# Designing a minibinder against nucleoid-associated protein IPI35_09615

The target was nucleoid-associated protein IPI35_09615 from a Deltaproteobacteria bacterium.

Target sequence: MNNLGSMMQGLQQNMMRIKAEAEAAEVEGSAGGGLVTVVATGGQQVLSVRISPAAMDDREMLEDLIVAATNNALTKGKELMAQKLSALTGGLPLPPGLL

Starting binder: SKEEKKKKAINAAAIKLFPFYIFVSDEPLRKELQKLFEKGIDTLDDLEKVFQVYYNRYKEEGNDEGARFLEEEKERQKKIVNQ

A model of the two together, with the target as the first chain:
Amino acid sequence: MNNLGSMMQGLQQNMMRIKAEAEAAEVEGSAGGGLVTVVATGGQQVLSVRISPAAMDDREMLEDLIVAATNNALTKGKELMAQKLSALTGGLPLPPGLL
Amino acid sequence: SKEEKKKKAINAAAIKLFPFYIFVSDEPLRKELQKLFEKGIDTLDDLEKVFQVYYNRYKEEGNDEGARFLEEEKERQKKIVNQ
């Protein structure tokens, strides 16, 4: 007799592996045409910030560019996670805001 | 048989919802869903409980669009199960 709980265990292990790989995968955000770039992960961890010397002339502008590049990178990380989830559900449209 | 078709439809719907449970990052929500899936999704009532957990989460976050999507998806699956 086929057991749904048993099939779910196998699916869970494979899906947890896919989730962990996506959480570790790196994405890049940028602002100011590349004056600031940020590397983050699908798991919402910021790994690095790179600032062009040209961005150093105006501190308040630089601070704004860092915020923008960081948010851009973190958004791309969420999009990566959403893409992986969509692939696992066979393309079921994801409601906005589901993590 | 008709009963076998209903069970297959319930299983298919549960499988579609399972990845959402895996990707949930909120531990209390994940544990609530884990209880439902470990108990087994054998009836339409069981399936509706899973939908209700997701629906409640969207309402708590003020995401009415997500809540509407869940309600529409639930009704679609109920129609398939009752065919």

All structures and binding outcomes here were computed rather than measured.

## F18->T and E65->L

With F18->T and E65->L in place, the binder was predicted to underperform the parent sequence, at this point the starting design. F18, on the binder's first helix, had rested against target M8, L11, Q12 and M15, while E65, on the fourth, had no stable contact. The variant could not be placed reliably on the target. A small, polar threonine probably covered that mostly greasy patch poorly, though the replacements were not tested separately.

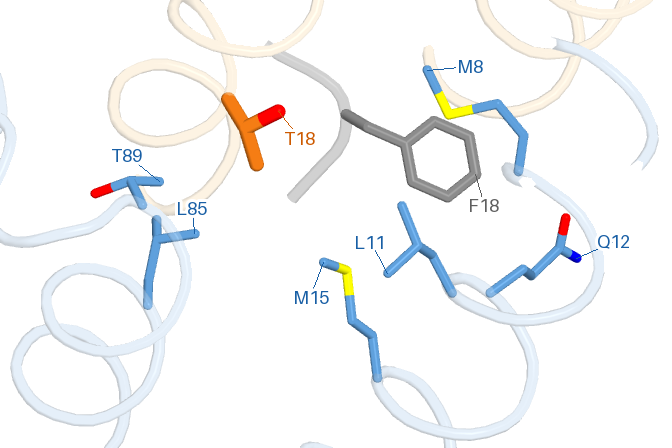
F18->T overlaid on the parent's pose near target M8, L11, Q12 and M15, with the old side chain gray, the new one orange and target residues blue. Throughout, dashed lines are the polar contacts of just the one model drawn; the discussion ignores those that don't recur across predictions.

## F23->I

On this prediction, F23->I made binding weaker. The binder's F23, also on the first helix, had nestled among target M81, L85, L88, K19 and K84, and no dependable binding pose emerged without it. Isoleucine is hydrophobic too, so the reach and flat face of the ring likely mattered.

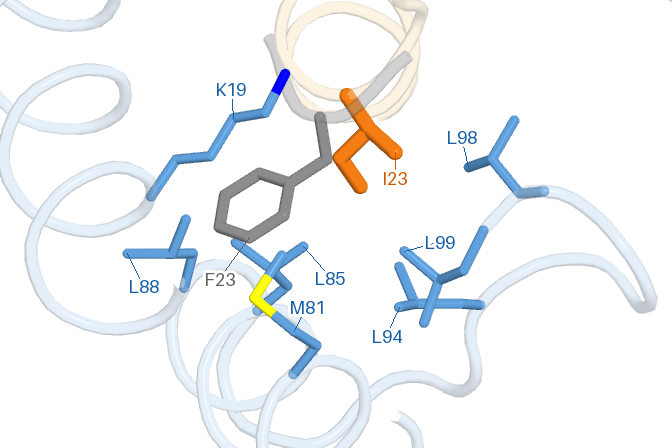
F23->I with target K19, M81, L85 and L88.

## E73->Q

E73->Q on the binder left predicted binding about level with the parent sequence. The glutamate, on the fourth helix, had only grazed target L92, and glutamine settled against it more fully. That closer contact brought no clear benefit, and E73 stayed.

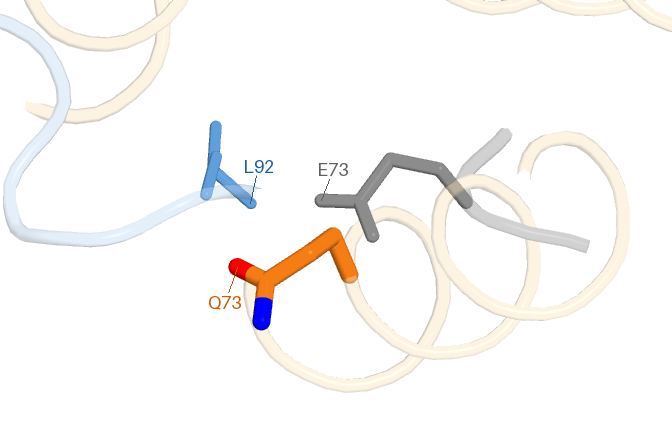
E73->Q beside target L92.

## F23->P and F37->I

With F23->P and F37->I engineered in, the binder was modelled as a looser partner, with no trustworthy pose. Proline removed the ring that had met the target's M81–L88 stretch and restricted the backbone as well. Isoleucine replaced a second-helix ring that had touched target M8. Either could have hurt, although position 23 had already proved sensitive.

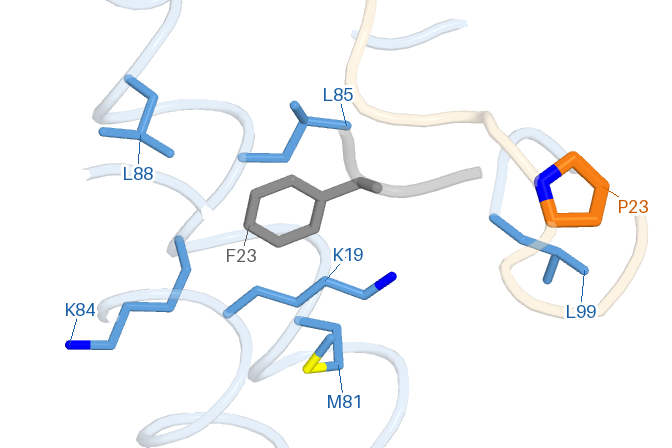
F23->P overlaid on the parent's pose, with target K19, M81, K84, L85 and L88.

## K7->Q and F18->L

Carrying K7->Q and F18->L, the binder outperformed the parent sequence in the prediction. Position 7, on the first helix, made no lasting contact before or after. Binder L18 kept the phenylalanine's partners, target M8, L11, Q12 and M15, so this patch did not require an aromatic ring.

Elsewhere, binder Y58 gained a hydrogen bond to the backbone of target P96, and binder F69 packed against that proline. Binder I15 and F20 lost target M7 and L92, respectively. Leucine may have let the binder seat differently, but the credit belonged to the pair, and both were carried forward.

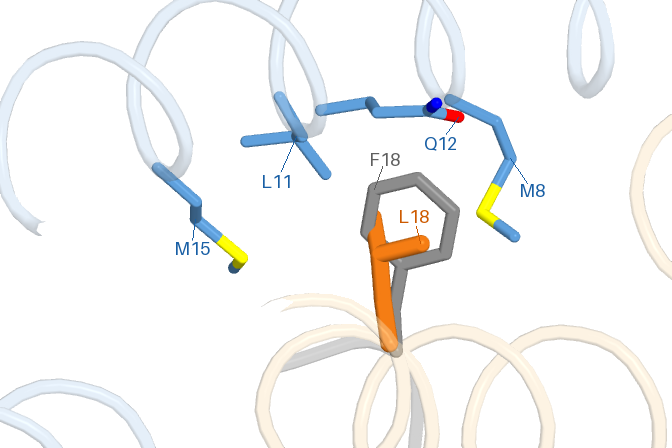
F18->L against target M8, L11, Q12 and M15.

## P19->A

P19->A was predicted to make binding stronger. The binder's proline had touched target M15, L88 and T89, whereas alanine kept only M15. Binder N11, S25 and Y58 also gave up interactions with target L4, L99 and P96, respectively, so the contacts did not explain the gain. One possibility is that alanine, which favors helices and restores a backbone NH, steadied the first helix. It joined the parent sequence.

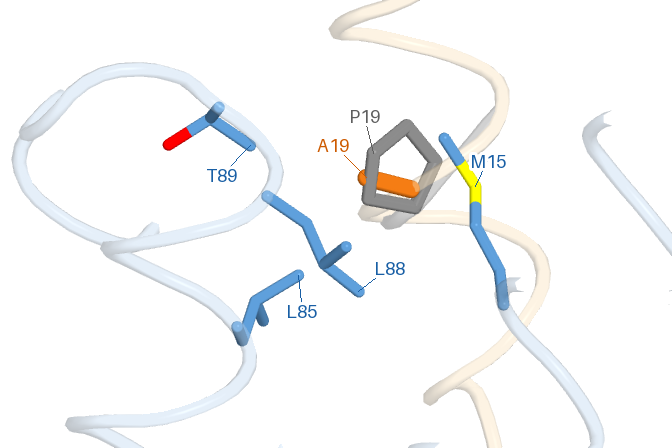
P19->A with target M15, L85, L88 and T89.

## K16->M and F20->Q

K16->M and F20->Q on the binder sent predicted binding far below the parent sequence and left the pose uncertain. Both sat on the first helix, where K16 had leaned on target L92 and F20 had bridged target L85, T89, P95 and L98. A polar amide among those largely nonpolar side chains was the likelier problem, though methionine's share was unknown.

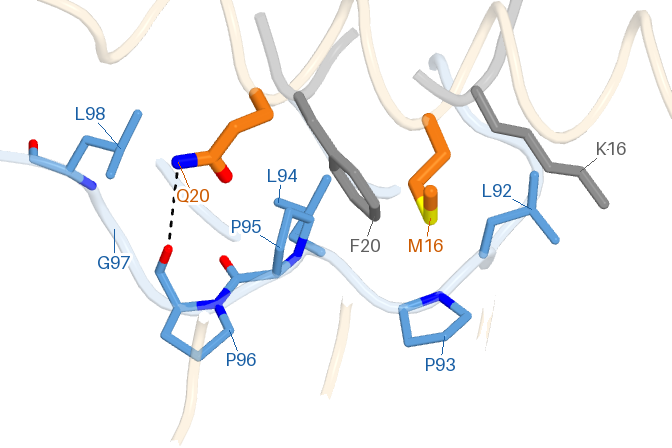
F20->Q and K16->M beside the target loop from L92 to L98.

## F20->L and D42->E

Given F20->L and D42->E, the target was expected to find the binder a looser partner. Binder L20 held on to target L85 and P95 and picked up L92, but lost T89 and L98. Position 42, in a binder loop, had no steady contact with either acid. Leucine may have been too small to span the target's helix and terminal loop as the ring had.

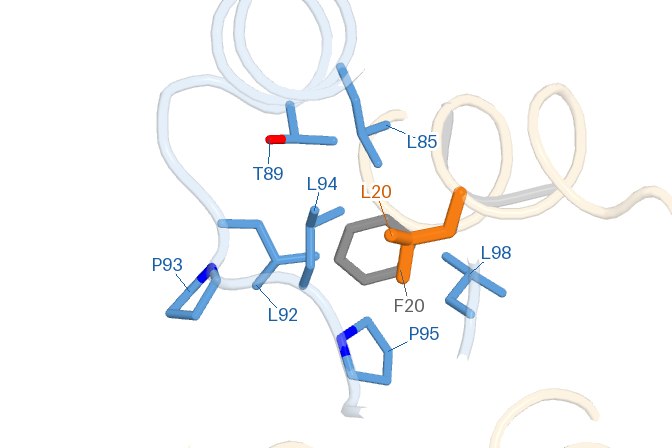
F20->L with target L85, T89, L92, P95 and L98.

## N11->F and F20->L

With N11->F and F20->L, the binder fell short of the parent sequence in the model. On the first helix, N11 had made no consistent contact, while F11 spread over target L4, M7, M8 and L11. Binder L20 kept target P95 and L98 but let go of L85 and T89.

Binder R57 gained target L99, and binder F69 and E73 gained L92. Meanwhile, binder K16 lost L92, and F23 lost L88 and L99. The new hydrophobic contacts apparently did not make up for the disruption around positions 20 and 23.

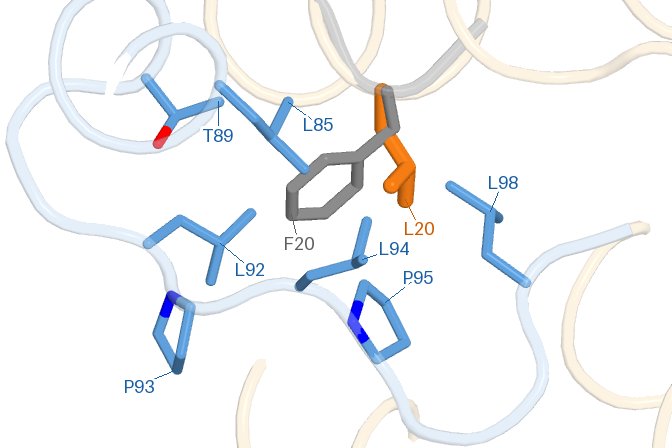
F20->L with target L85, T89, P95 and L98.

## F37->E and E65->R

By this prediction, F37->E and E65->R made binding much weaker, and no convincing pose was found. In this parent, binder F37 had no steady target contact, while binder E65 lay against target P96. Glutamate at 37 might have disturbed the binder's own packing, or the charge reversal at 65 might have upset its fit to the loop. The two effects could not be separated.

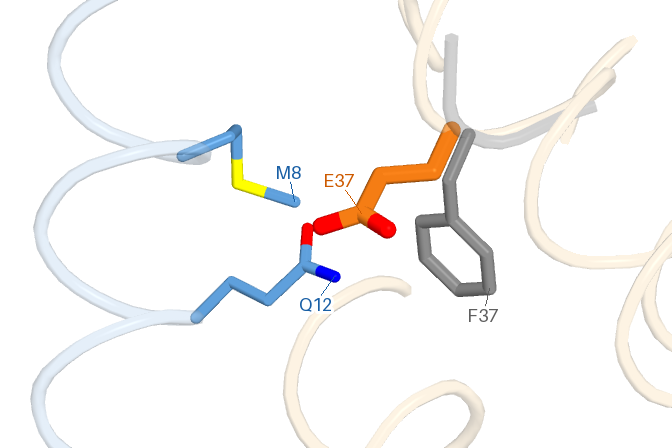
F37->E overlaid on the parent's pose near target M8 and Q12.

## Y21->T and I22->N

Y21->T and I22->N, at the end of the binder's first helix, brought predicted binding down from the parent sequence. Y21 had just brushed target Q12, and threonine made no stable contact. I22 had covered target Q12, M15, M16 and K19, whereas asparagine packed only against M16, although the backbone hydrogen bond to K19 survived.

Binder N11, F20 and S25 gained interactions with target L4, L94 and L98, respectively. These seemingly failed to offset the lost nonpolar cover at position 22.

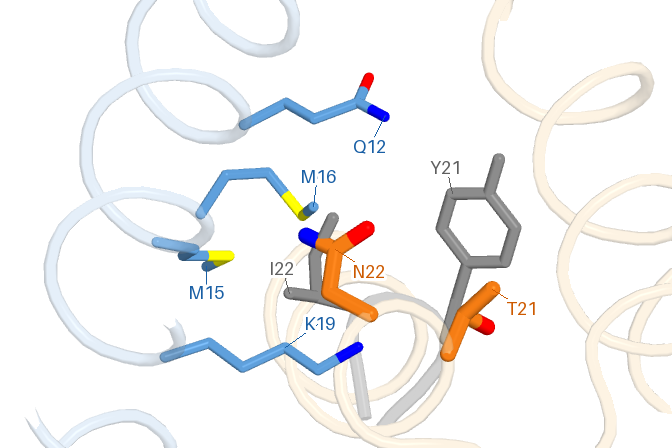
I22->N and Y21->T with target Q12, M15, M16 and K19.

## L18->V

With L18->V built in, the binder became a far looser partner in the prediction, and its placement was unreliable. Leucine had reached target M8, L11, Q12 and M15. Valine is shorter and branches next to the backbone, as does the threonine tried earlier. Since leucine and phenylalanine both held this patch, the position probably needed length as well as hydrophobicity.

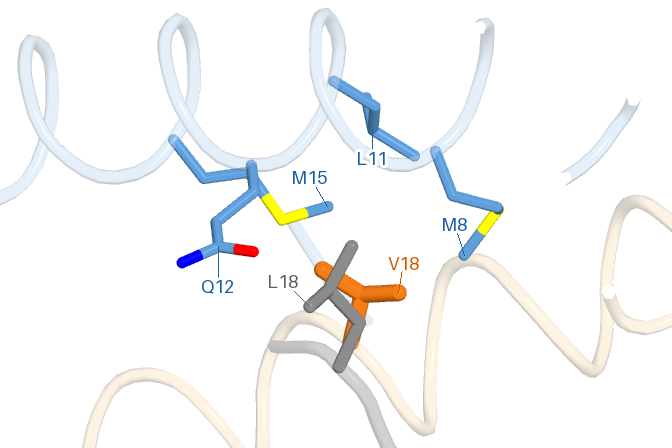
L18->V facing target M8, L11, Q12 and M15.

## S25->P and G66->A

With S25->P and G66->A in place, the binder was predicted to beat the parent sequence. S25, in the loop after the first helix, had no steady partner, and proline only skimmed target K19. On the fourth helix, G66 had barely reached target P96, while alanine packed against target L98.

Binder Y58 also gained L98 and E65 gained P95, while F20 traded target L85, T89 and P95 for L94. Proline can stiffen a loop and alanine stabilizes a helix better than glycine, so either may have helped hold the binder in shape. Both were kept.

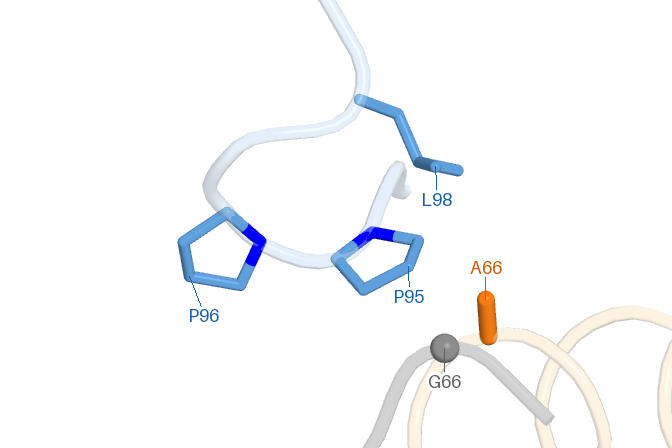
G66->A beside target P95, P96 and L98.

## V24->T and L70->F

V24->T and L70->F strengthened computed binding. In the binder's loop, V24 had touched target L98 and L99, but threonine made only glancing contact with target K19. On the fourth helix, L70 had no steady contact, whereas the larger phenylalanine reached target L98.

Binder F20 recovered target L85 and T89, and P25 gained L99. Binder F37, A66 and F69 lost target M8, L98 and L94, respectively. The target's tail seemed to have been regripped, with F70 taking over at L98, though neither replacement was isolated. Both entered the parent sequence.

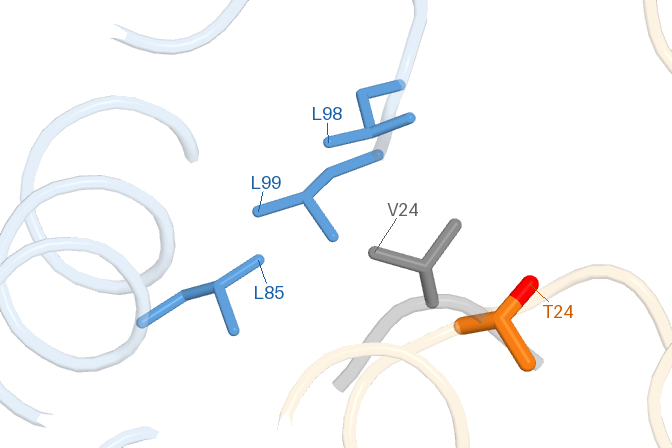
V24->T with target L85, L98 and L99.

## I22->D and F23->I

I22->D and F23->I on the binder dropped predicted binding far below the parent sequence, with no credible pose. Aspartate put a charge where isoleucine had covered target M15 and M16, and any attraction to target K19 was evidently insufficient. F23->I, already unfavorable alone, again removed the ring from target M81, L85 and L88.

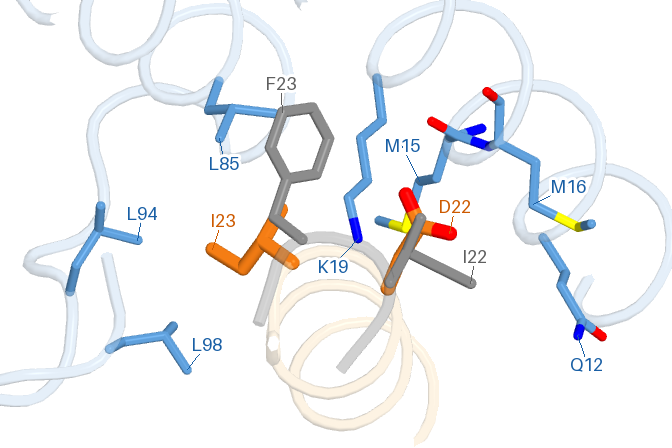
F23->I and I22->D with target Q12, M15, M16, K19 and L85.

## I15->T and D42->E

With I15->T and D42->E introduced, the binder was modelled as an essentially unchanged partner. On its first helix, threonine kept isoleucine's contact with target L11. Binder E42 reached farther than aspartate, hydrogen bonding to target N2 and touching L4. Either these peripheral changes mattered little or they cancelled out, and neither was adopted.

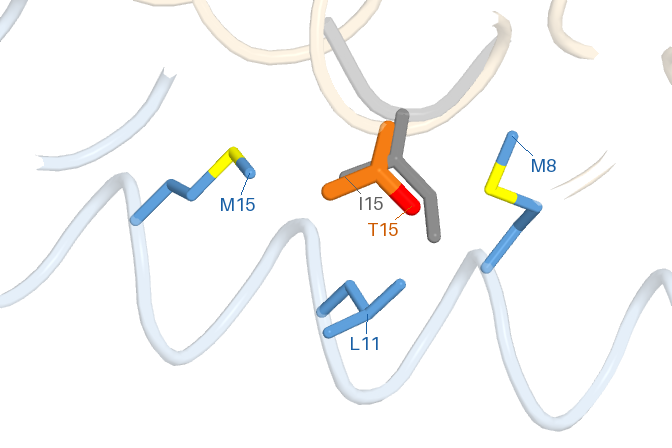
I15->T with target M8, L11 and M15.

## D42->E

With D42->E alone, the binder roughly matched the parent sequence in predicted binding. The longer loop residue only grazed target N2 and was not retained. This neutral result, although on a later parent, suggested that F20->L had caused the earlier drop when the two were paired.

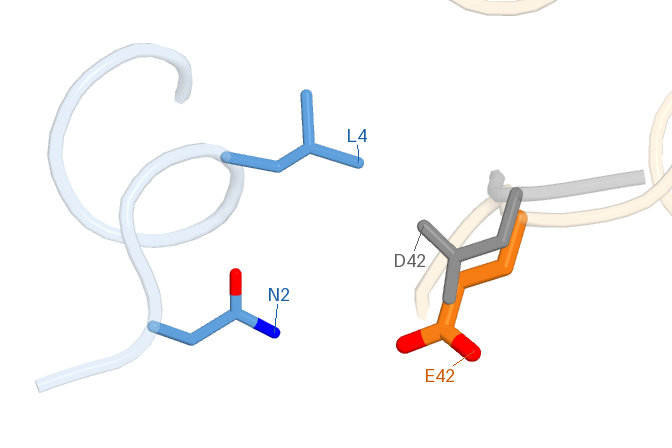
D42->E near target N2 and L4.

## The final design and what the target wanted

The best design carried K7->Q, F18->L, P19->A, V24->T, S25->P, G66->A and L70->F. Its predicted binding was far better than the starting binder's, and its interface was modelled with confidence.

Final binder: SKEEKKQKAINAAAIKLLAFYIFTPDEPLRKELQKLFEKGIDTLDDLEKVFQVYYNRYKEEGNDEAARFFEEEKERQKKIVNQ

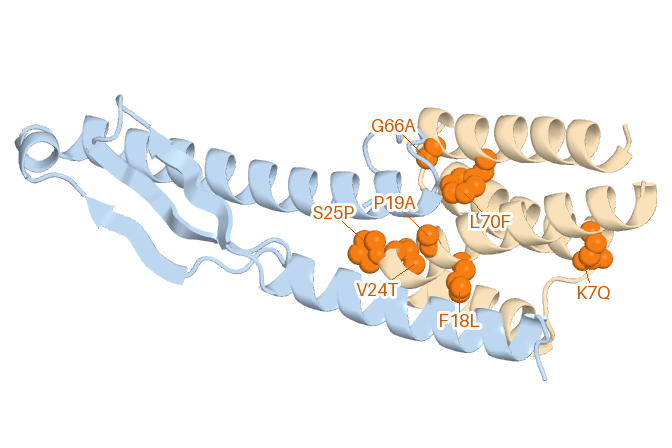
The final complex, with the target pale blue, the binder pale orange and side chains that differ from the start as orange spheres.

The predictions favored a hydrophobic face on the binder's first helix. That meant leucine at 18 against target M8, L11 and M15, alanine rather than proline at 19, and isoleucine at 22 over target M15 and M16. Phenylalanine was preferred at 20, linking target L85 and T89 to L94 and L98, and at 23, among target M81, L85 and L88.

The favored design also held the target's tail, with binder Y58 and F70 on L98, P25 on L99, F69 on L92 and P95, and N63 hydrogen bonded to the P96 backbone. Extra contacts from binder positions 11, 42 and 73 brought no evident gain.

The predictions argued against short, branched residues at binder position 18, polar or charged ones at 22, and giving up the ring at 20 or 23.